The starting design is an antibody Fv set against a cold-shock protein from Alphaproteobacteria.

Target sequence: MRQTGTVKFFNNEKGFGFIAPDDGSNDVFVHVSALERSGMSSLVEGARVTFDTEPDKRGKGPKAVDLQPAK

Starting design: VH: QVQLVQSGAEVKKPGASVKVSCKASGYTFTSYEIHWVRQAPGQGLEWIGYIIIKMNYAYYNQKFKNRVTMTRDTSTSTAYMELSRLRSEDTAVYYCARDLDGLGGYGDAMDIWGQGTTLTVSS VL: DIQMTQSPSSLSASVGDRVTITCKASQSVIRLGKDRLNWYQQKPGKAPKLLIYAASSLQSGVPSRFSGSGSGTDFTLTISPVQAEDFATYYCQQQFYESSTFGAGTKLELK

Computed backbone of the complex, before any changes:
């Protein structure tokens, strides 16, 4: 299921951040590797994005994949 | 000053669990990550994972993901690592460490370390 | 995961010597133009101490006789001149992308 959300923060040097989904569900972890696979290099706090979620093999919650800028 | 103080030594039997604490002082706890690293007797250092304190989100070395849980309590500035289904191979000193610059920085090095917590797992 | 091969496993030196310790990563650890490679010193019974971060940046309070060099996959820690307090074990560490890995360590002993 595709979601839209707002970047809560992103630290490019550390390579991770979090997205707050519009529907009020839990914040979603995003790793820089998912950005790179989506053709992006970074995110800016407050930016609008669309994304899918999948289980994070390395973390304790869902992670964002297939990210795109939103309008 | 900036300091991480860990809980005391533990002796456990195989199959049990252990929870190690790491109390931070002298800095803004929620602005940093806490890493956990272990060292078996006579061996090198092994990274277990880290917790993003602000978000309460843990990120694990795959080797440990099914057995480790990292948590924290911001009211006491304390990080925790729990390791379950203990084996003799888990006998080690367990360290917590703070990243160099925090969430706003470049932080992949560990500049402040706890004193270590010795875990002995034996029958 | 990126494997870190550290050599030698041990070496002996006298006070005043120049020593080098090498660390080789199984793939490049450069991200955003920085080598994600750190060096630590550990004495028996003590926690590790950060010496060098980002391959060549000296941590605050660390003497300038310690220096780091290299890029990509091949890295060197140099101690010149060796002092009595430098006899310890040294570890390299990468923190690239999704995981962190330490080298196996190099023990520096008094000759």
């Amino acid at each position: 299921m595709r979601q839209t959300g707002t970047v809560k923060f992103f630290n490019n040097e550390k390579g991770f951040g979090f997205i707050a989904p519009d529907d009020g569900s839990n914040d979603v972890f995003v790793h820089v590797s998912a950005l790179e696979r989506s053709g992006m290099s970074s995110l800016v706090e407050g930016a609008r994005v669309t994304f899918d979620t999948e289980p994070d093999k390395r973390g304790k919650g869902p992670k964002a994949v297939d990210l795109q800028p939103a309008k | 000053q900036v300091q991480l103080v860990q809980s005391g030594a533990e002796v456990k039997k195989p199959g049990a669990s252990v929870k190690v604490s790491c109390k931070a002082s002298g800095y803004t706890f929620t602005s940093y990550e806490i890493h956990w690293v272990r060292q078996a007797p006579g061996q090198g250092l092994e990274w277990i994972g880290y917790i993003i304190i602000k978000m309460n989100y843990a990120y694990y070395n795959q080797k440990f993901k099914n057995r480790v849980t990292m948590t924290r309590d911001t009211s006491t500035s304390t990080a925790y690592m729990e390791l379950s289904r203990l084996r003799s191979e888990d006998t080690a000193v367990y360290y917590c460490a703070r990243d160099l610059d925090g969430l706003g920085g470049y932080g992949d090095a560990m500049d402040i370390w706890g004193q270590g917590t010795t875990l002995t797992v034996s029958s | 995961d990126i494997q870190m091969t550290q050599s030698p496993s041990s070496l002996s030196a006298s006070v005043g010597d120049r020593v080098t310790i090498t660390c080789k990563a199984s793939q490049s650890v450069i991200r955003l133009g920085k080598d994600r490679l750190n060096w630590y010193q550990q004495k028996p019974g003590k926690a590790p101490k950060l010496l060098i971060y980002a391959a060549s940046s000296l941590q605050s309070g660390v003497p300038s006789r310690f220096s780091g060099s290299g890029s990509g996959t091949d890295f060197t820690l140099t101690i010149s001149p060796v002092q009595a307090e430098d006899f310890a074990t040294y570890y390299c560490q990468q923190q690239f992308y999704e995981s962190s890995t330490f080298g196996a360590g190099t023990k520096l002993e008094l000759k």

Numbering runs sequentially along each chain and follows no antibody scheme. All structures and binding effects here are model predictions, and experiments might show something different.

Heavy-chain CDR-H2 lies across the target's aromatic strand residues Phe9, Phe16, Phe18 and Phe29. In a neighbouring target loop, Lys14 pairs with heavy-chain Glu33 and Asp99, and Glu13 with light-chain Lys34 and Arg36. Each trial mutates the incumbent, the best design so far.

Trial 1 makes light-chain Tyr97→Phe in CDR-L3, where the tyrosine rests on target Val32 and Ser33 and hydrogen-bonds to Glu36. The model expects binding to fall sharply. It finds no reliable pose, so the missing hydroxyl bond is only a plausible cause.

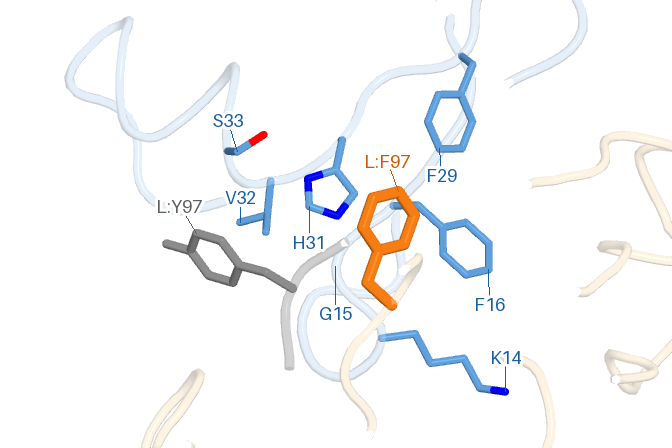
Light-chain Tyr97→Phe, overlaid on the earlier pose near target His31, Val32 and Ser33, with the old side chain gray, the new orange and the target blue. Each close-up shows one of several predicted models, with close polar atoms joined by dashes; the text follows the consensus of the predictions, so the two can differ.

Trial 2 pairs heavy-chain Met55→Tyr in CDR-H2 with Gly104→Tyr in CDR-H3. The methionine touches target Phe9, Phe18 and Asp27, while the glycine grazes Asn11. Predicted affinity is much higher, and this becomes the incumbent. Both new rings meet target Phe9, with heavy-chain Tyr55 also covering target Lys8 and Phe18. Fuller aromatic packing probably helps, though neither mutation can be credited alone.

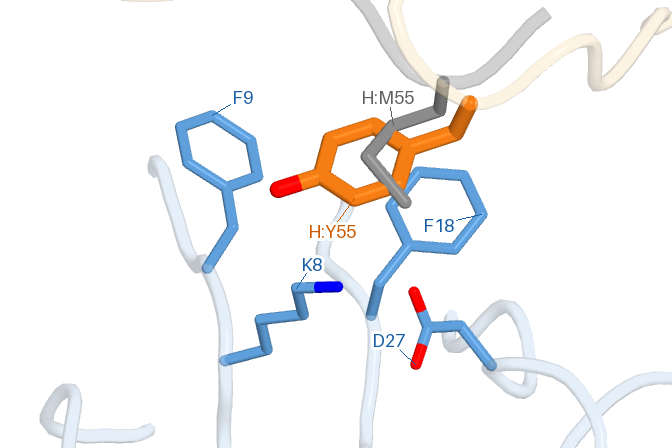
Heavy-chain Met55→Tyr beside target Lys8, Phe9, Phe18 and Asp27.

Trial 3 combines heavy-chain Tyr57→Gln, Leu103→Val and Gly105→Tyr. The tyrosine lies on target Phe18 and Phe29, the leucine on Phe9 and Phe16, and the glycine backbone bonds to Asn11. The variant is predicted to be a far weaker binder. No dependable pose emerges, but lost hydrophobic cover or crowding could be responsible.

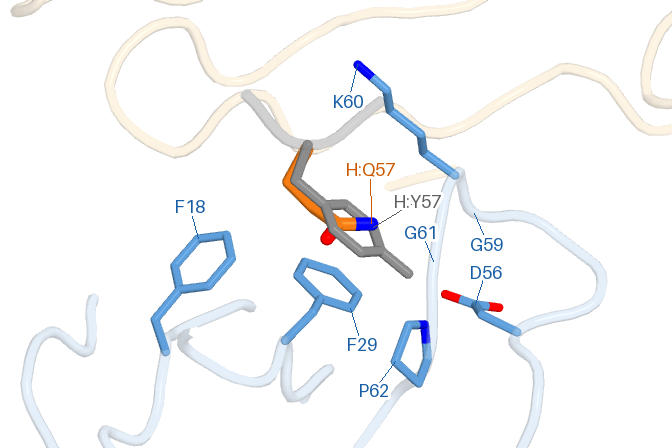
Heavy-chain Tyr57→Gln, overlaid on the earlier pose near target Phe18, Phe29 and Asp56.

Trial 4 makes heavy-chain Tyr57→Phe, Leu103→Phe and Asp108→His. The first two sit on the aromatic patch, the tyrosine also bonding to target Asp56 and Gly61, and the aspartate brushes Glu13. The binder likely ranks below the incumbent. Both phenylalanines pack on the patch and the histidine reaches target Lys14, but the tyrosine's hydrogen bonds vanish, perhaps outweighing that gain.

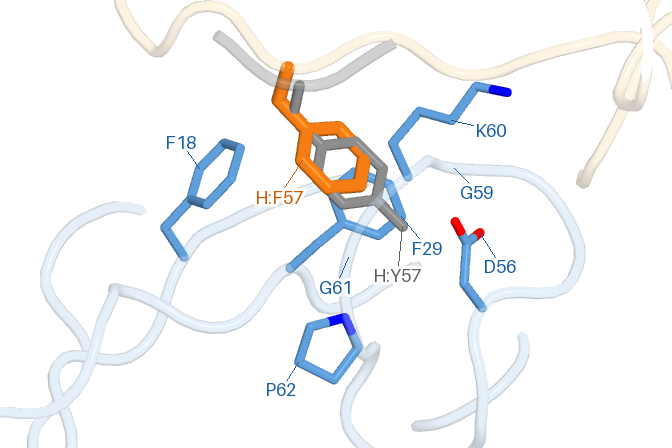
Heavy-chain Tyr57→Phe among target Phe18, Phe29, Asp56 and Gly61.

Trial 5 joins heavy-chain Tyr50→Val, at a residue skimming target Phe16, with light-chain Tyr97→Arg, at the partner of target Glu36. The model expects binding to hold, and the incumbent stays. The valine makes no lasting contact, while the arginine forms a salt bridge to target Glu36 that may substitute for the tyrosine's interactions.

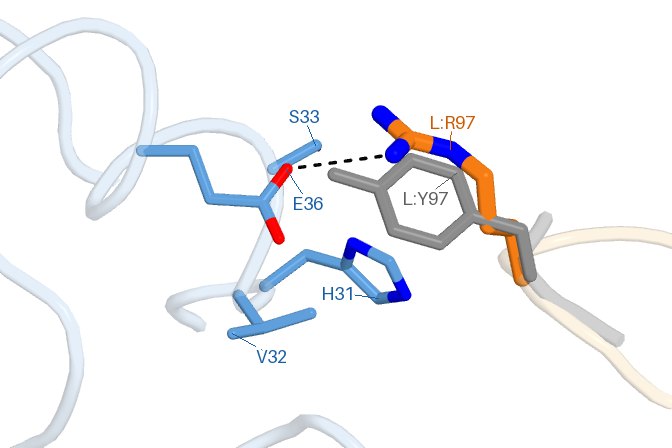
Light-chain Tyr97→Arg near target Val32, Ser33 and Glu36.

Trial 6 makes heavy-chain Ser31→Asp, off the interface in CDR-H1, and light-chain Tyr97→Ser, replacing the ring on target Val32 and Ser33. Computed affinity is lower. The aspartate stays out of contact and the new serine only grazes target His31, apparently too short to do the tyrosine's work.

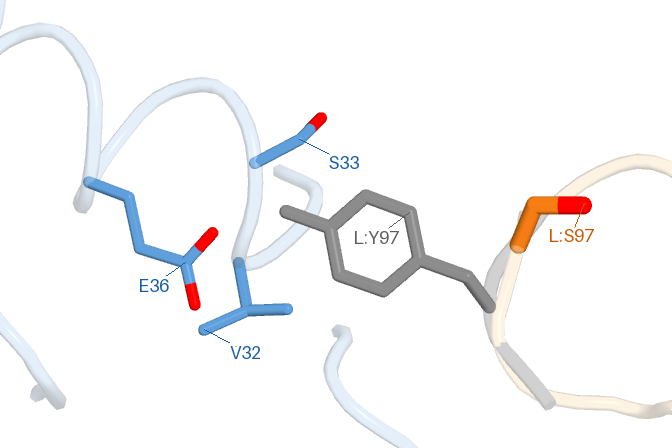
Light-chain Tyr97→Ser near target Val32, Ser33 and Glu36.

Trial 7 couples heavy-chain Glu33→Leu in CDR-H1 with light-chain Tyr97→Phe. The old residues bond to target Lys14 and Glu36, respectively. The variant is modelled as a much weaker binder. The leucine keeps contact with target Phe16 but has no salt bridge, and the phenylalanine shifts to target Phe16, Phe29 and His31. Nonpolar contact seems a poor exchange for these polar links.

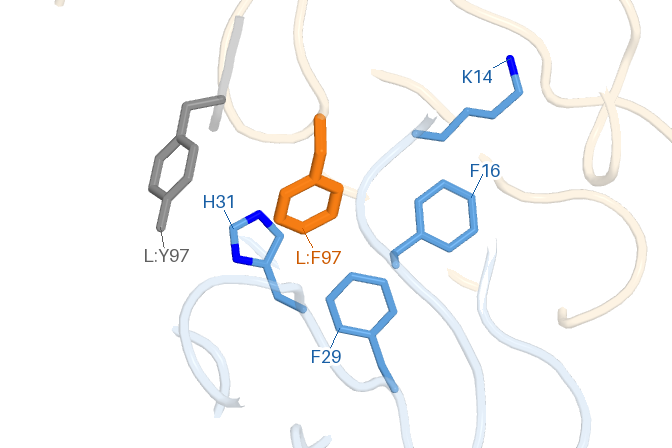
Light-chain Tyr97→Phe near target Phe16, Phe29 and His31, with the old binder overlaid on the new pose.

Trial 8 makes heavy-chain Leu103→Ile, over target Phe9 and Phe16, and light-chain Tyr97→Ser, beside target Val32 and Glu36. The binder likely ranks beneath the incumbent. The isoleucine, branching nearer the backbone, loses target Phe9, and the serine has no stable partner. Either loss could matter.

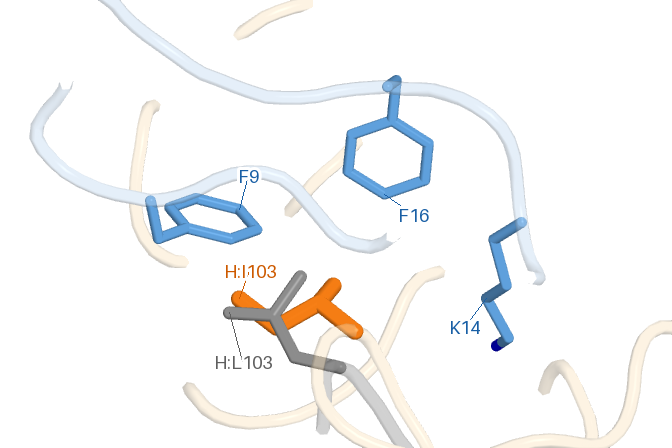
Heavy-chain Leu103→Ile with target Phe9, Lys14 and Phe16.

Trial 9 changes both tyrosines on target Phe9, through heavy-chain Tyr55→Leu and Tyr104→Met. The model expects binding to drop steeply. The leucine retains only target Phe18, and the methionine scarcely reaches Phe9 and Asn11. This suggests that the patch needs the breadth of rings as well as hydrophobicity.

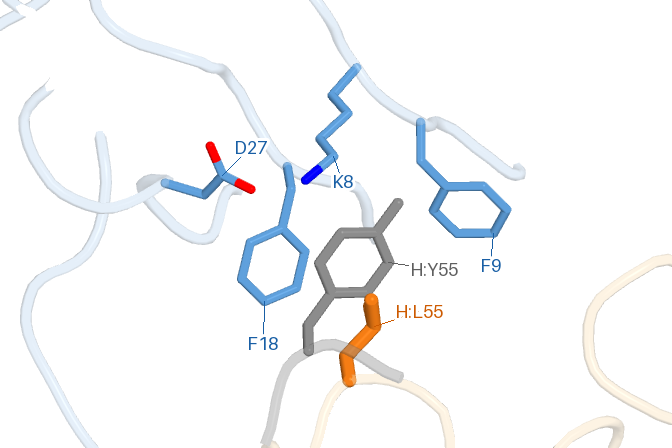
Heavy-chain Tyr55→Leu beside target Lys8, Phe9, Phe18 and Asp27.

Trial 10 makes heavy-chain Ile52→Leu and Ala58→Arg. The isoleucine spans target Phe16, Phe18 and Phe29, and the alanine shares a backbone hydrogen bond with Lys60. Predicted affinity is far lower. The leucine misses target Phe29, while the arginine loses the backbone bond and puts positive charge beside Lys60. Poorer fit and repulsion may both contribute.

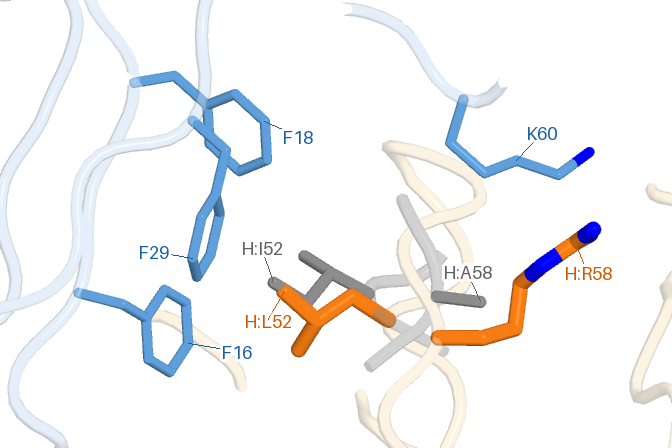
Heavy-chain Ile52→Leu and Ala58→Arg with target Phe16, Phe18, Phe29 and Lys60.

Trial 11 makes heavy-chain Asp108→Asn in CDR-H3, where the aspartate lightly touches target Glu13. The variant is predicted to be a stronger binder and becomes the incumbent. The asparagine has no steady target contact, so the benefit may come from removing a negative charge near the glutamate.

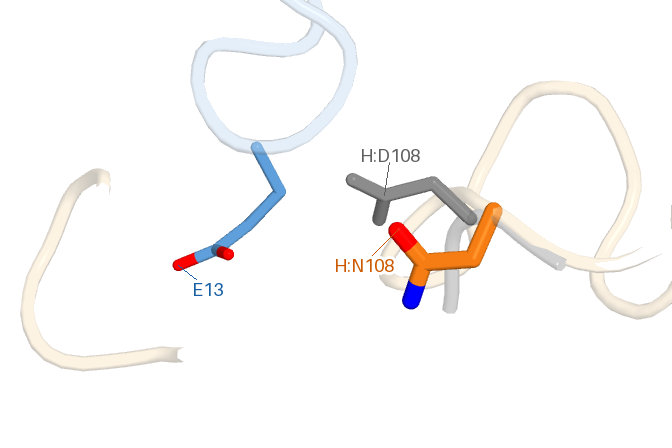
Heavy-chain Asp108→Asn near target Glu13.

Trial 12 makes heavy-chain Leu103→Glu. The leucine covers target Phe9 and Phe16, and its backbone bonds to Asn11. The binder likely ranks far below the incumbent. The glutamate keeps none of these contacts, presumably because burying a charge against phenylalanines is costly.

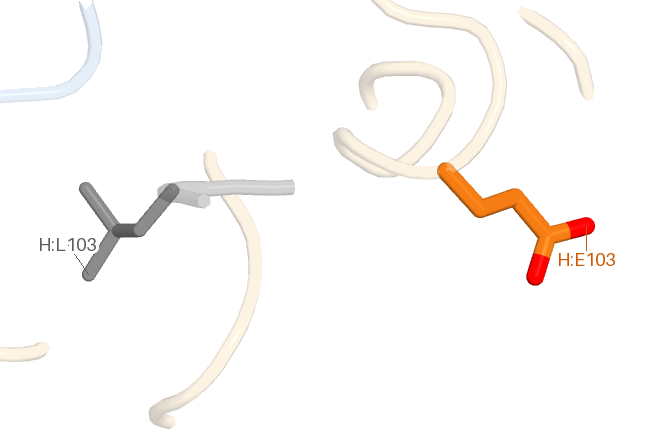
Heavy-chain Leu103→Glu, with the old binder overlaid on the new pose and no target residue near enough to draw.

Trial 13 combines light-chain Arg31→Glu and Lys34→Asn in CDR-L1 with light-chain Tyr97→Lys. The arginine bonds to target Asn12 and Glu13, the lysine to Glu13, and the tyrosine to Glu36. The model expects binding to fall greatly. With no trustworthy pose, we can only suspect that making CDR-L1 more negative beside target Glu13 contributes.

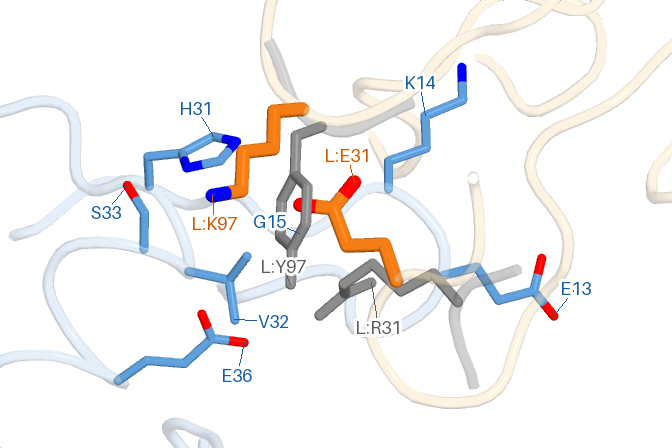
Light-chain Tyr97→Lys and Arg31→Glu with target Glu13, Val32 and Glu36.

Trial 14 makes heavy-chain Tyr104→Leu and Tyr106→Pro, plus light-chain Tyr97→Ser. These rings lean on target Phe9, Glu13 and the Val32 region, respectively. Modelled affinity is lower. The leucine still meets target Phe9, but the proline and serine make only glancing contacts, so thinner packing is a likely cause.

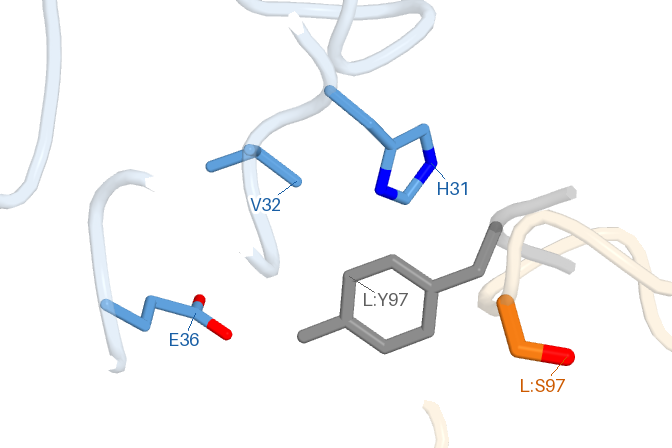
Light-chain Tyr97→Ser near target His31, Val32 and Glu36.

Trial 15 brings together heavy-chain Asp111→Gly and light-chain Lys34→Arg and Phe96→Val. Only the lysine has a steady target partner, Glu13. The variant is predicted to be a stronger binder and takes over as incumbent. The arginine keeps the salt bridge, the other two remain off the target, and heavy-chain Tyr59 gains a hydrogen bond to target Asp56. The contacts do not reveal which mutation helps.

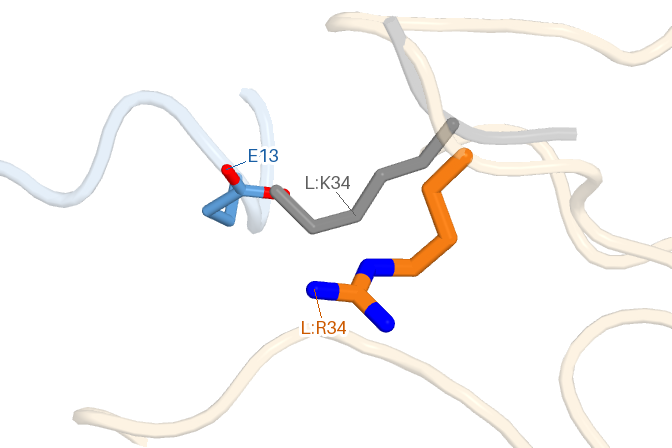
Light-chain Lys34→Arg beside target Glu13.

Trial 16 makes heavy-chain Gly105→Asn, where the backbone bonds to target Asn11. The binder likely ranks well below the incumbent. That bond survives, so the residue's own contacts do not explain the large loss. Neighbouring heavy-chain Tyr104 loses a hydrogen bond to target Glu45, hinting that the loop's shape depends on glycine.

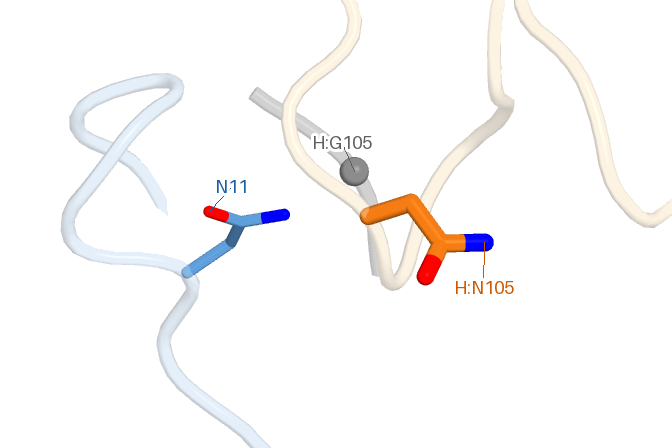
Heavy-chain Gly105→Asn beside target Asn11.

Trial 17 pairs heavy-chain Glu33→Ile with light-chain Tyr97→Ser. The glutamate bridges to target Lys14, and the tyrosine now lies against Glu13, Lys14, Gly15 and Val32. Predicted affinity is much lower. The isoleucine touches target Phe16 instead, and the serine has no lasting contact. Losing both the charge pair and the ring probably accounts for the fall.

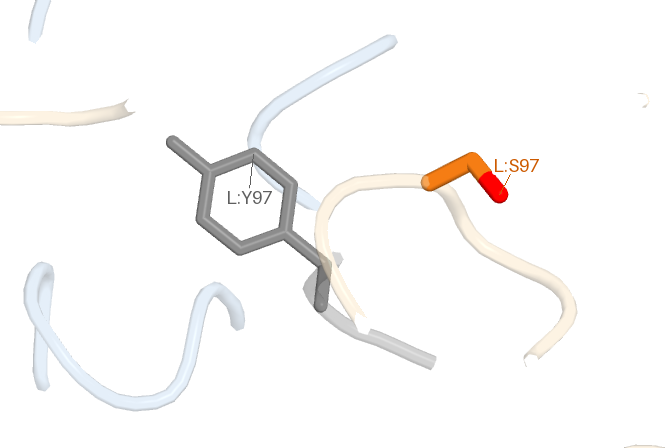
Light-chain Tyr97→Ser, with the old binder overlaid on the new pose and no target residue near enough to draw.

The best design overall comes from trial 15 and is predicted to bind far better than the start. It carries heavy-chain Met55→Tyr, Gly104→Tyr, Asp108→Asn and Asp111→Gly, with light-chain Lys34→Arg and Phe96→Val.

Final design: VH: QVQLVQSGAEVKKPGASVKVSCKASGYTFTSYEIHWVRQAPGQGLEWIGYIIIKYNYAYYNQKFKNRVTMTRDTSTSTAYMELSRLRSEDTAVYYCARDLDGLYGYGNAMGIWGQGTTLTVSS VL: DIQMTQSPSSLSASVGDRVTITCKASQSVIRLGRDRLNWYQQKPGKAPKLLIYAASSLQSGVPSRFSGSGSGTDFTLTISPVQAEDFATYYCQQQVYESSTFGAGTKLELK

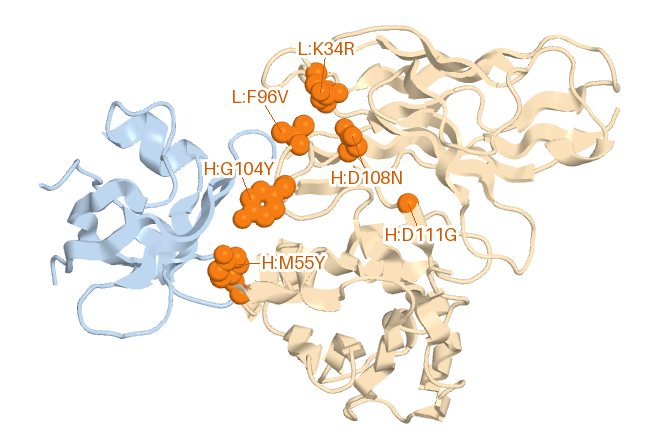
The final complex, with the target pale blue, the binder pale orange and side chains that differ from the start as orange spheres.

The predictions favor broad, well-fitted cover of the target's phenylalanines: tyrosines at heavy-chain 55, 57 and 104, supported by heavy-chain Ile52 and Leu103. Around that patch they favor complementary charge, with heavy-chain Glu33 and Asp99 facing target Lys14, light-chain Arg34 and Arg36 facing target Glu13, and neutral asparagine at heavy-chain 108. Light-chain 97 suits tyrosine, although arginine appears tolerated.

Single mutations argue against glutamate at heavy-chain 103, replacing heavy-chain Gly105 with asparagine, and removing the hydroxyl of light-chain Tyr97. Combined mutations, whose effects are harder to assign, argue against shrinking the interface rings, making heavy-chain Glu33 nonpolar, and placing like charges beside target Glu13 or Lys60.